# Mutating a minibinder against an SRPBCC family protein

Target, an SRPBCC family protein from Paracoccaceae: MKFSASQEIGLPASIVFSKLTDFEAFERLAMRRDVVVVRRDRLPAPGVGASWDVDFDYRGKPRSLMVEVQELRPTDFLGVLGRIGGFEVTLEMSPQDMGSGRSRLGVQMDVKPRSLSARFLLNSIRFGKKGLERRFARRIADFCRGLERWHKTGVSPWQ

Starting binder, 64 residues: MEPLTRDELEYILYYKFLGFVLPVWPPGEDKLANMSPGEIEEFYKRYMERRRKFILRKYFGIDD

Backbone model:
Amino acid sequence: MKFSASQEIGLPASIVFSKLTDFEAFERLAMRRDVVVVRRDRLPAPGVGASWDVDFDYRGKPRSLMVEVQELRPTDFLGVLGRIGGFEVTLEMSPQDMGSGRSRLGVQMDVKPRSLSARFLLNSIRFGKKGLERRFARRIADFCRGLERWHKTGVSPWQ
Amino acid sequence: MEPLTRDELEYILYYKFLGFVLPVWPPGEDKLANMSPGEIEEFYKRYMERRRKFILRKYFGIDD
Repeated sequence: MKFSASQEIGLPASIVFSKLTDFEAFERLAMRRDVVVVRRDRLPAPGVGASWDVDFDYRGKPRSLMVEVQELRPTDFLGVLGRIGGFEVTLEMSPQDMGSGRSRLGVQMDVKPRSLSARFLLNSIRFGKKGLERRFARRIADFCRGLERWHKTGVSPWQ
Repeated sequence: MEPLTRDELEYILYYKFLGFVLPVWPPGEDKLANMSPGEIEEFYKRYMERRRKFILRKYFGIDD
């Protein structure tokens, strides 16, 4: 099941990419949101194989999500994989310069079932896909507005 | 592991997966946003204990 969105950003693609790959900032934000994240790799800089386990509780059930960077091409592509509950999720992010210090961020998410129960579940949510697509597009827009604010102020929201 | 429900899948996608790799910046989810230094210290202690328990469970097979 695929979702795509595209959003213009008042930042150059190189800056958008540097923010997309600022994984330490994302780790700090997760802590501030009381989300346990454990880094799995020991890479000294952002790169392929950067990975995390994300621990959370859903209605008393402990759940673990694995996240891994699968492709990283400065400054034009970041591919990330997530795994949970018989699903693999890929997120592909493509900043592209538009000139005049502006860029466009293309984002694709693909939710793939890896079990029969996961396949049944995806079939059952197909009716609401249009609403999920709108929610996805709004999420990407909100993220892009947040990047612009962070860059403009120079102040991380999780100092 | 128990199969995911529709609501759980949507929660995981938007609040855990996208919440980590594409975080949205309204400060409403920032637990520390108006804490005193003492409250931050206590939050950090609890957070690190949860993290330690998770590491023991996930990587060493130690539950509880």

The binder's first helix lay against a largely hydrophobic target surface that included F87, V89, L91 and F136. A binder loop passed the target's R32 and R33, and a second helix met the target strand carrying V36 and V38.

All structures and binding effects here were computed, and none was measured. Each candidate was made from, and compared with, the parent sequence, meaning the best binder so far.

Candidate 1. With D30Y, predicted affinity fell. In the binder's loop, D30 had formed a salt bridge with target R32, whereas tyrosine found no steady partner. Losing the charge pair was the likely cost.

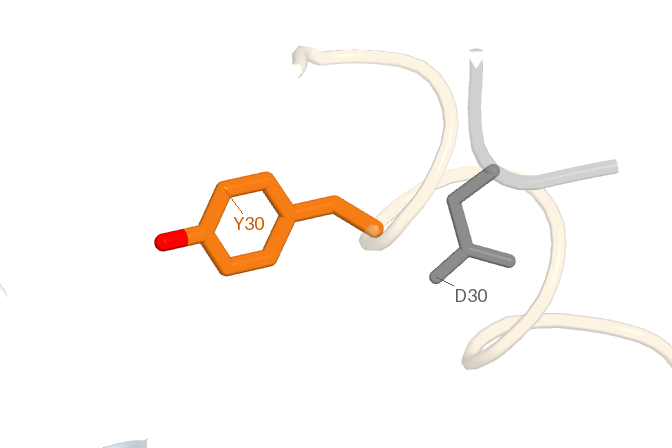
D30Y, with the old binder laid onto the new pose and no target residue close enough to draw; close-ups show old side chains gray, new ones orange and target residues blue. In every panel, a dashed line is a polar contact in that particular model; the discussion ignores those that don't recur across predictions.

Candidate 2. W25Y and Y47W together left predicted affinity about level. Loop residue W25 had touched target F143, W150 and W158, among others; tyrosine reached only R33 and W158. In the second helix, W47 kept the tyrosine's hydrogen bond to the target V35 backbone. The pair was tolerated but not kept.

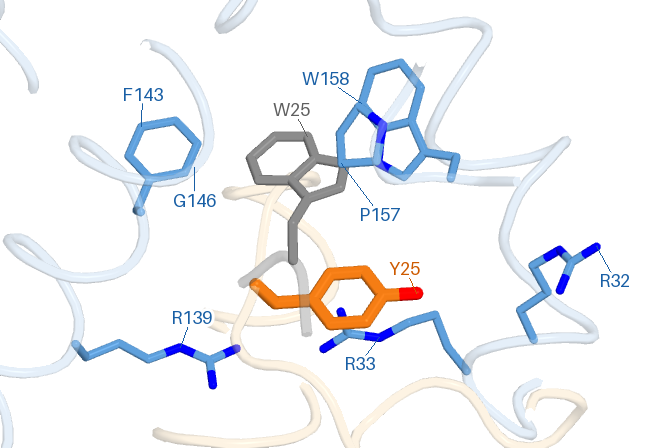
W25Y, with target R33, F143 and W158.

Candidate 3. L4Y with L18E was predicted to destabilize the complex. Near the binder's N-terminus, Y4 added contacts with target R63 and I84. In the first helix, E18 formed a salt bridge with target R139 but lost leucine's packing against L91 and M109. A charge in that hydrophobic spot may have been costly, though neither mutation was tried alone.

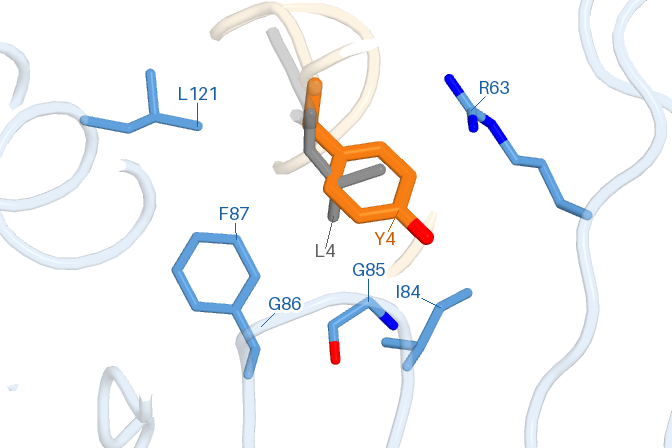
L4Y, with target R63, I84, G85 and F87.

Candidate 4. Y14L made little difference to predicted affinity and was not kept. This first-helix position lost its hydrogen bond to the target L132 backbone, but leucine packed against L132, R135 and F136. Nonpolar contact apparently sufficed.

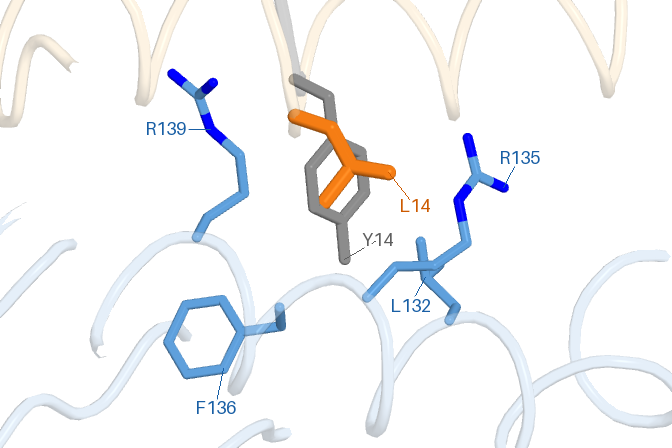
Y14L, with target L132, R135, F136 and R139.

Candidate 5. After K31E, predicted affinity fell sharply, and the binder could not be placed reliably. Loop residue K31 had shared a backbone hydrogen bond with target R32 and lain against R33 and D34. Glutamate might have been repelled by D34, but without a trustworthy structure this remained a guess.

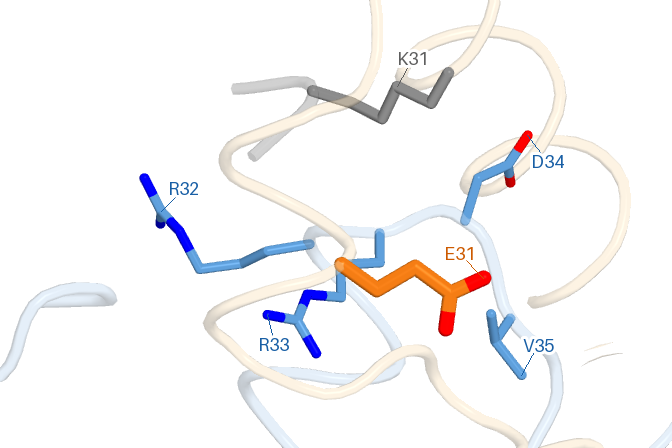
K31E laid onto the earlier design's pose, with target R32, R33, D34 and V35.

Candidate 6. Y47H and R51H, both in the second helix, lowered predicted affinity. H51 still touched target V36 and V38, but H47 lost contact with D34 and V35, including the hydrogen bond. Tyrosine and tryptophan had both made that bond, so histidine may have been too short, although R51H could also have contributed.

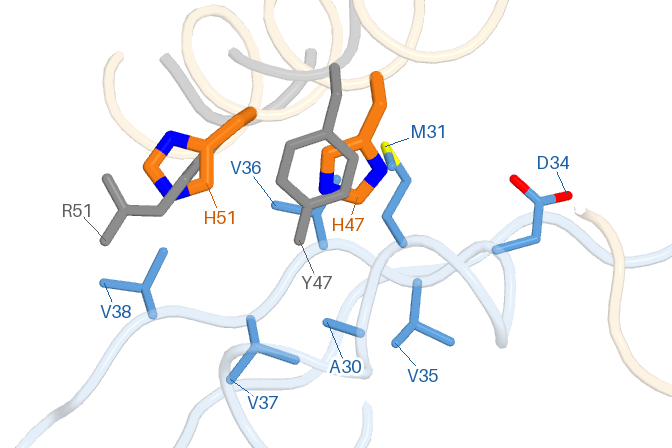
Y47H and R51H, with target M31, V35, V36 and V38.

Candidate 7. Combining L13M and L18F in the first helix was predicted to destabilize the complex. M13 exchanged target V89 and V111 for M109. F18 kept leucine's packing partners but lost the backbone hydrogen bond to target R139. The new shapes may have fitted less well, but their effects could not be separated.

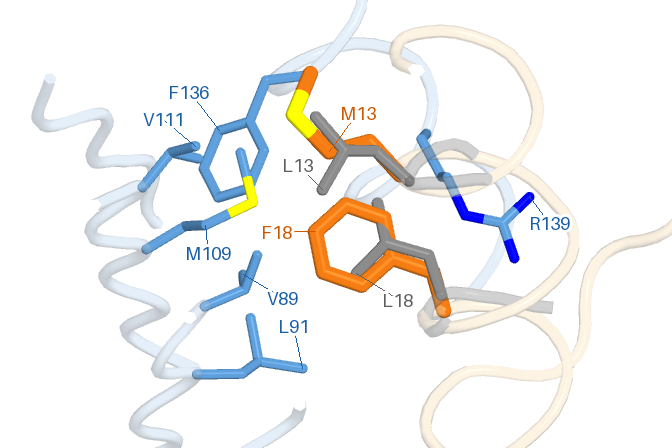
L18F and L13M, with target V89, L91, M109, V111, F136 and R139.

Candidate 8. L9F raised predicted affinity. Early in the first helix, leucine had touched target F87 and L121. Phenylalanine gave up L121, kept F87 and reached I84, V111 and I125, probably filling this hydrophobic pocket more completely. This candidate became the parent sequence.

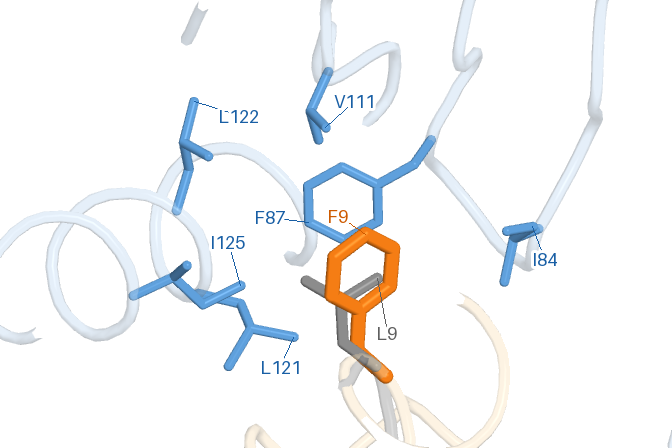
L9F, with target I84, F87, V111, L121 and I125.

Candidate 9. With L22I, predicted affinity held steady. At the end of the first helix, isoleucine packed against target L91, M93 and F143, just as leucine had. Either branching pattern seemed to fit, and the parent sequence stayed.

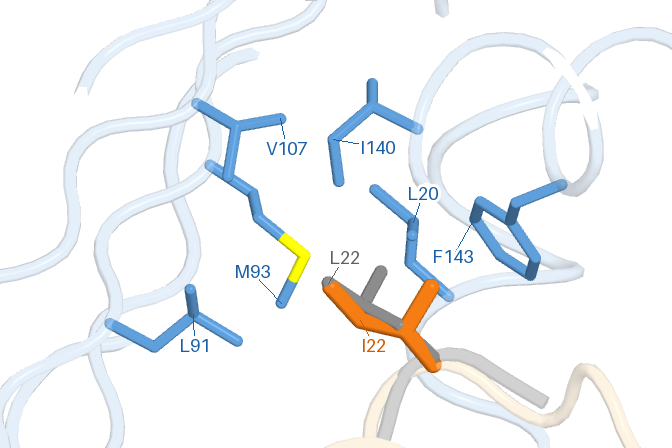
L22I, with target L91, M93 and F143.

Candidate 10. L32A was predicted to leave the complex about as stable as before. The loop leucine had rested against target R32, which alanine only grazed. That packing apparently mattered little, and the mutation was not kept.

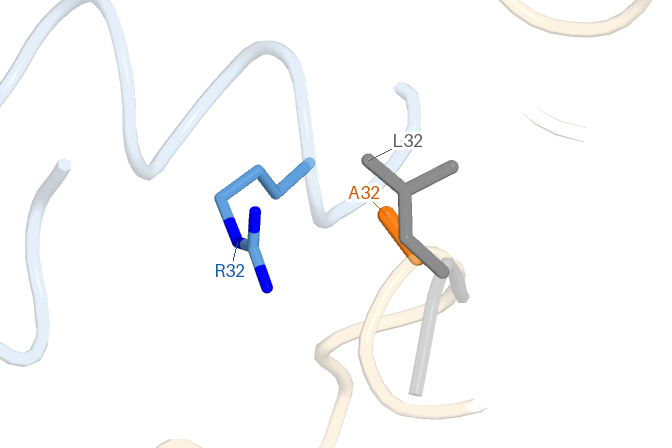
L32A, with target R32.

Candidate 11. Y14L paired with E29T was predicted to stabilize the complex. L14 again packed against target L132, R135 and F136. In the loop, T29 replaced a salt bridge to target R33 with a hydrogen bond. The earlier neutral result for Y14L pointed toward E29T, but that comparison had a different parent, and the mutations may have cooperated. Both entered the parent sequence.

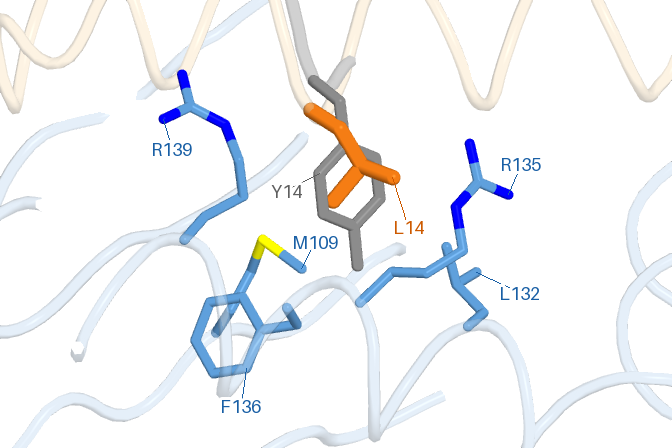
Y14L, with target L132, R135, F136 and R139.

Candidate 12. Predicted affinity fell with I55L. Both side chains touched target V38 from the second helix, so the direct contacts did not explain the result. Nearby, binder Y59 lost its own contact with V38, hinting at a shift in packing.

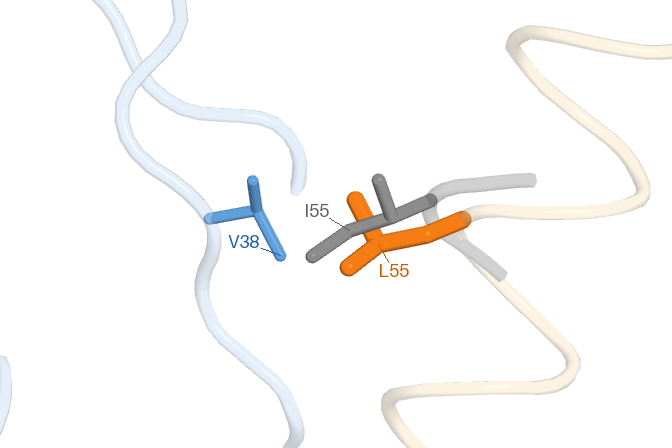
I55L, with target V38.

Candidate 13. P23G brought a rise in predicted affinity. Just after the first helix, proline had packed against target F26, L29 and F143; glycine scarcely brushed F26 and L29. Meanwhile, binder V21 gained contact with target V80 and L91, although binder L22 lost L91 and M93. A freer backbone may have let the neighbors settle better. G23 joined the parent sequence.

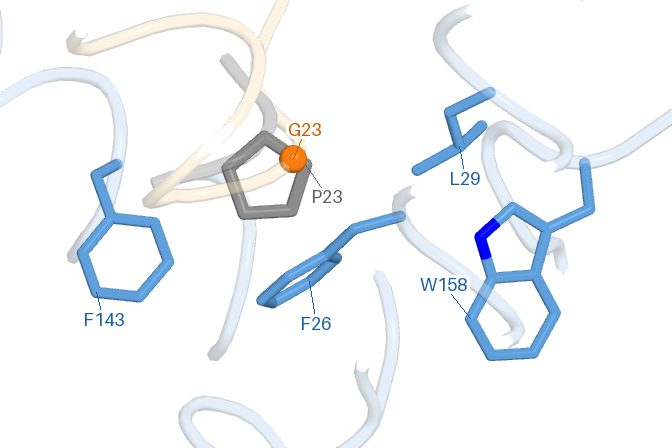
P23G, with target F26, L29 and F143.

Candidate 14. D7M with R50W was predicted to destabilize the complex severely. Position 7, in the first helix, hardly met the target before or after. In the second helix, R50 had formed salt bridges and backbone hydrogen bonds with target D34 and D55, while tryptophan only packed against V35 and V36. Losing that polar network was the likelier cause, though R50W was not tried alone.

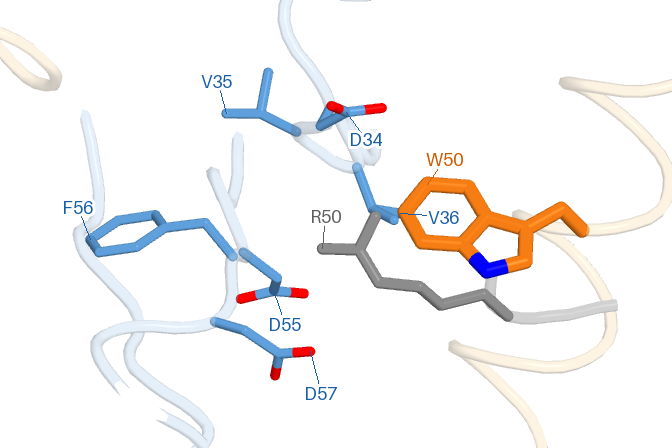
R50W, with target D34, V35, V36 and D55.

Candidate 15. T29V lowered predicted affinity. Valine resembles threonine in size but lacks the hydroxyl, and it touched target R33 without a hydrogen bond. Binder Y47 also lost a hydrogen bond to the target V37 backbone. This loop position seemed to prefer a small polar side chain.

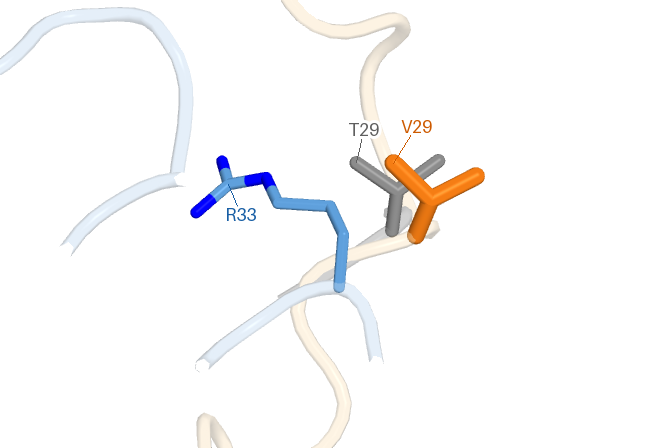
T29V, with target R33.

Candidate 16. With E10I and V24A, predicted affinity rose. In the first helix, I10 kept contact with target L132 but gave up a salt bridge to R135. In the loop, A24 retained its backbone hydrogen bond to target R139 and its packing against F143, and added W158. The smaller residue may have let the loop sit closer, but neither mutation could be credited alone. Both were kept.

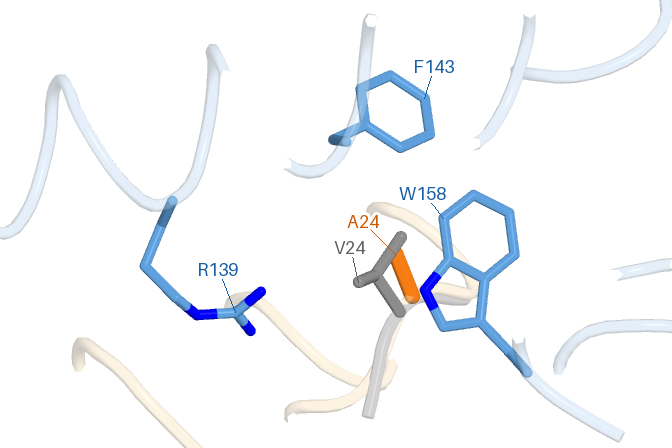
V24A, with target R139, F143 and W158.

The best design overall carried L9F, E10I, Y14L, P23G, V24A and E29T. Its interface was modelled with confidence, and its predicted affinity was far above that of the starting binder.

Final binder: MEPLTRDEFIYILLYKFLGFVLGAWPPGTDKLANMSPGEIEEFYKRYMERRRKFILRKYFGIDD

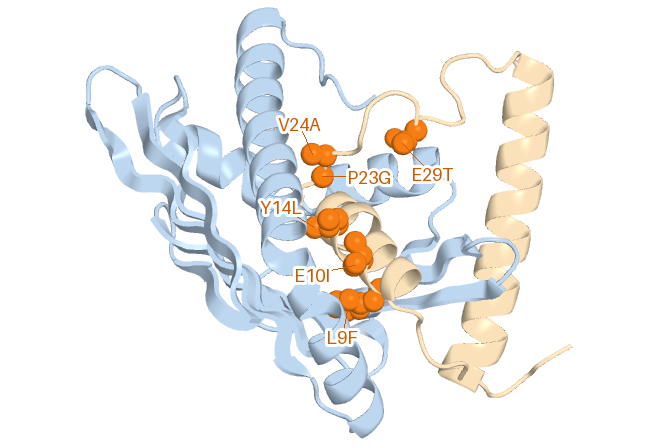
The final complex, with the target pale blue, the binder pale orange and side chains that differ from the start as orange spheres.

For this target, the predictions favored a hydrophobic face on the binder's first helix: phenylalanine at 9 against target I84, F87, V111 and I125, and leucines at 13 and 18. Binder F17 and F20 also packed extensively but were never varied. Position 14 accepted tyrosine or leucine, and 22 accepted leucine or isoleucine. In the binder's loop, the predictions favored glycine at 23, alanine at 24 (tried only with I10), threonine at 29 to hydrogen-bond with target R33, and D30 and K31 beside target R32. In the second helix, they favored a large hydrogen-bonding aromatic at 47, arginine at 50 facing target D34 and D55, and isoleucine at 55.

The predictions argued against removing the polar groups at binder positions 29 and 30, reversing the charge at 31, or placing leucine at 55. Less certainly, because the evidence came from paired mutations, they disfavored glutamate or phenylalanine at 18, histidine at 47 and tryptophan at 50.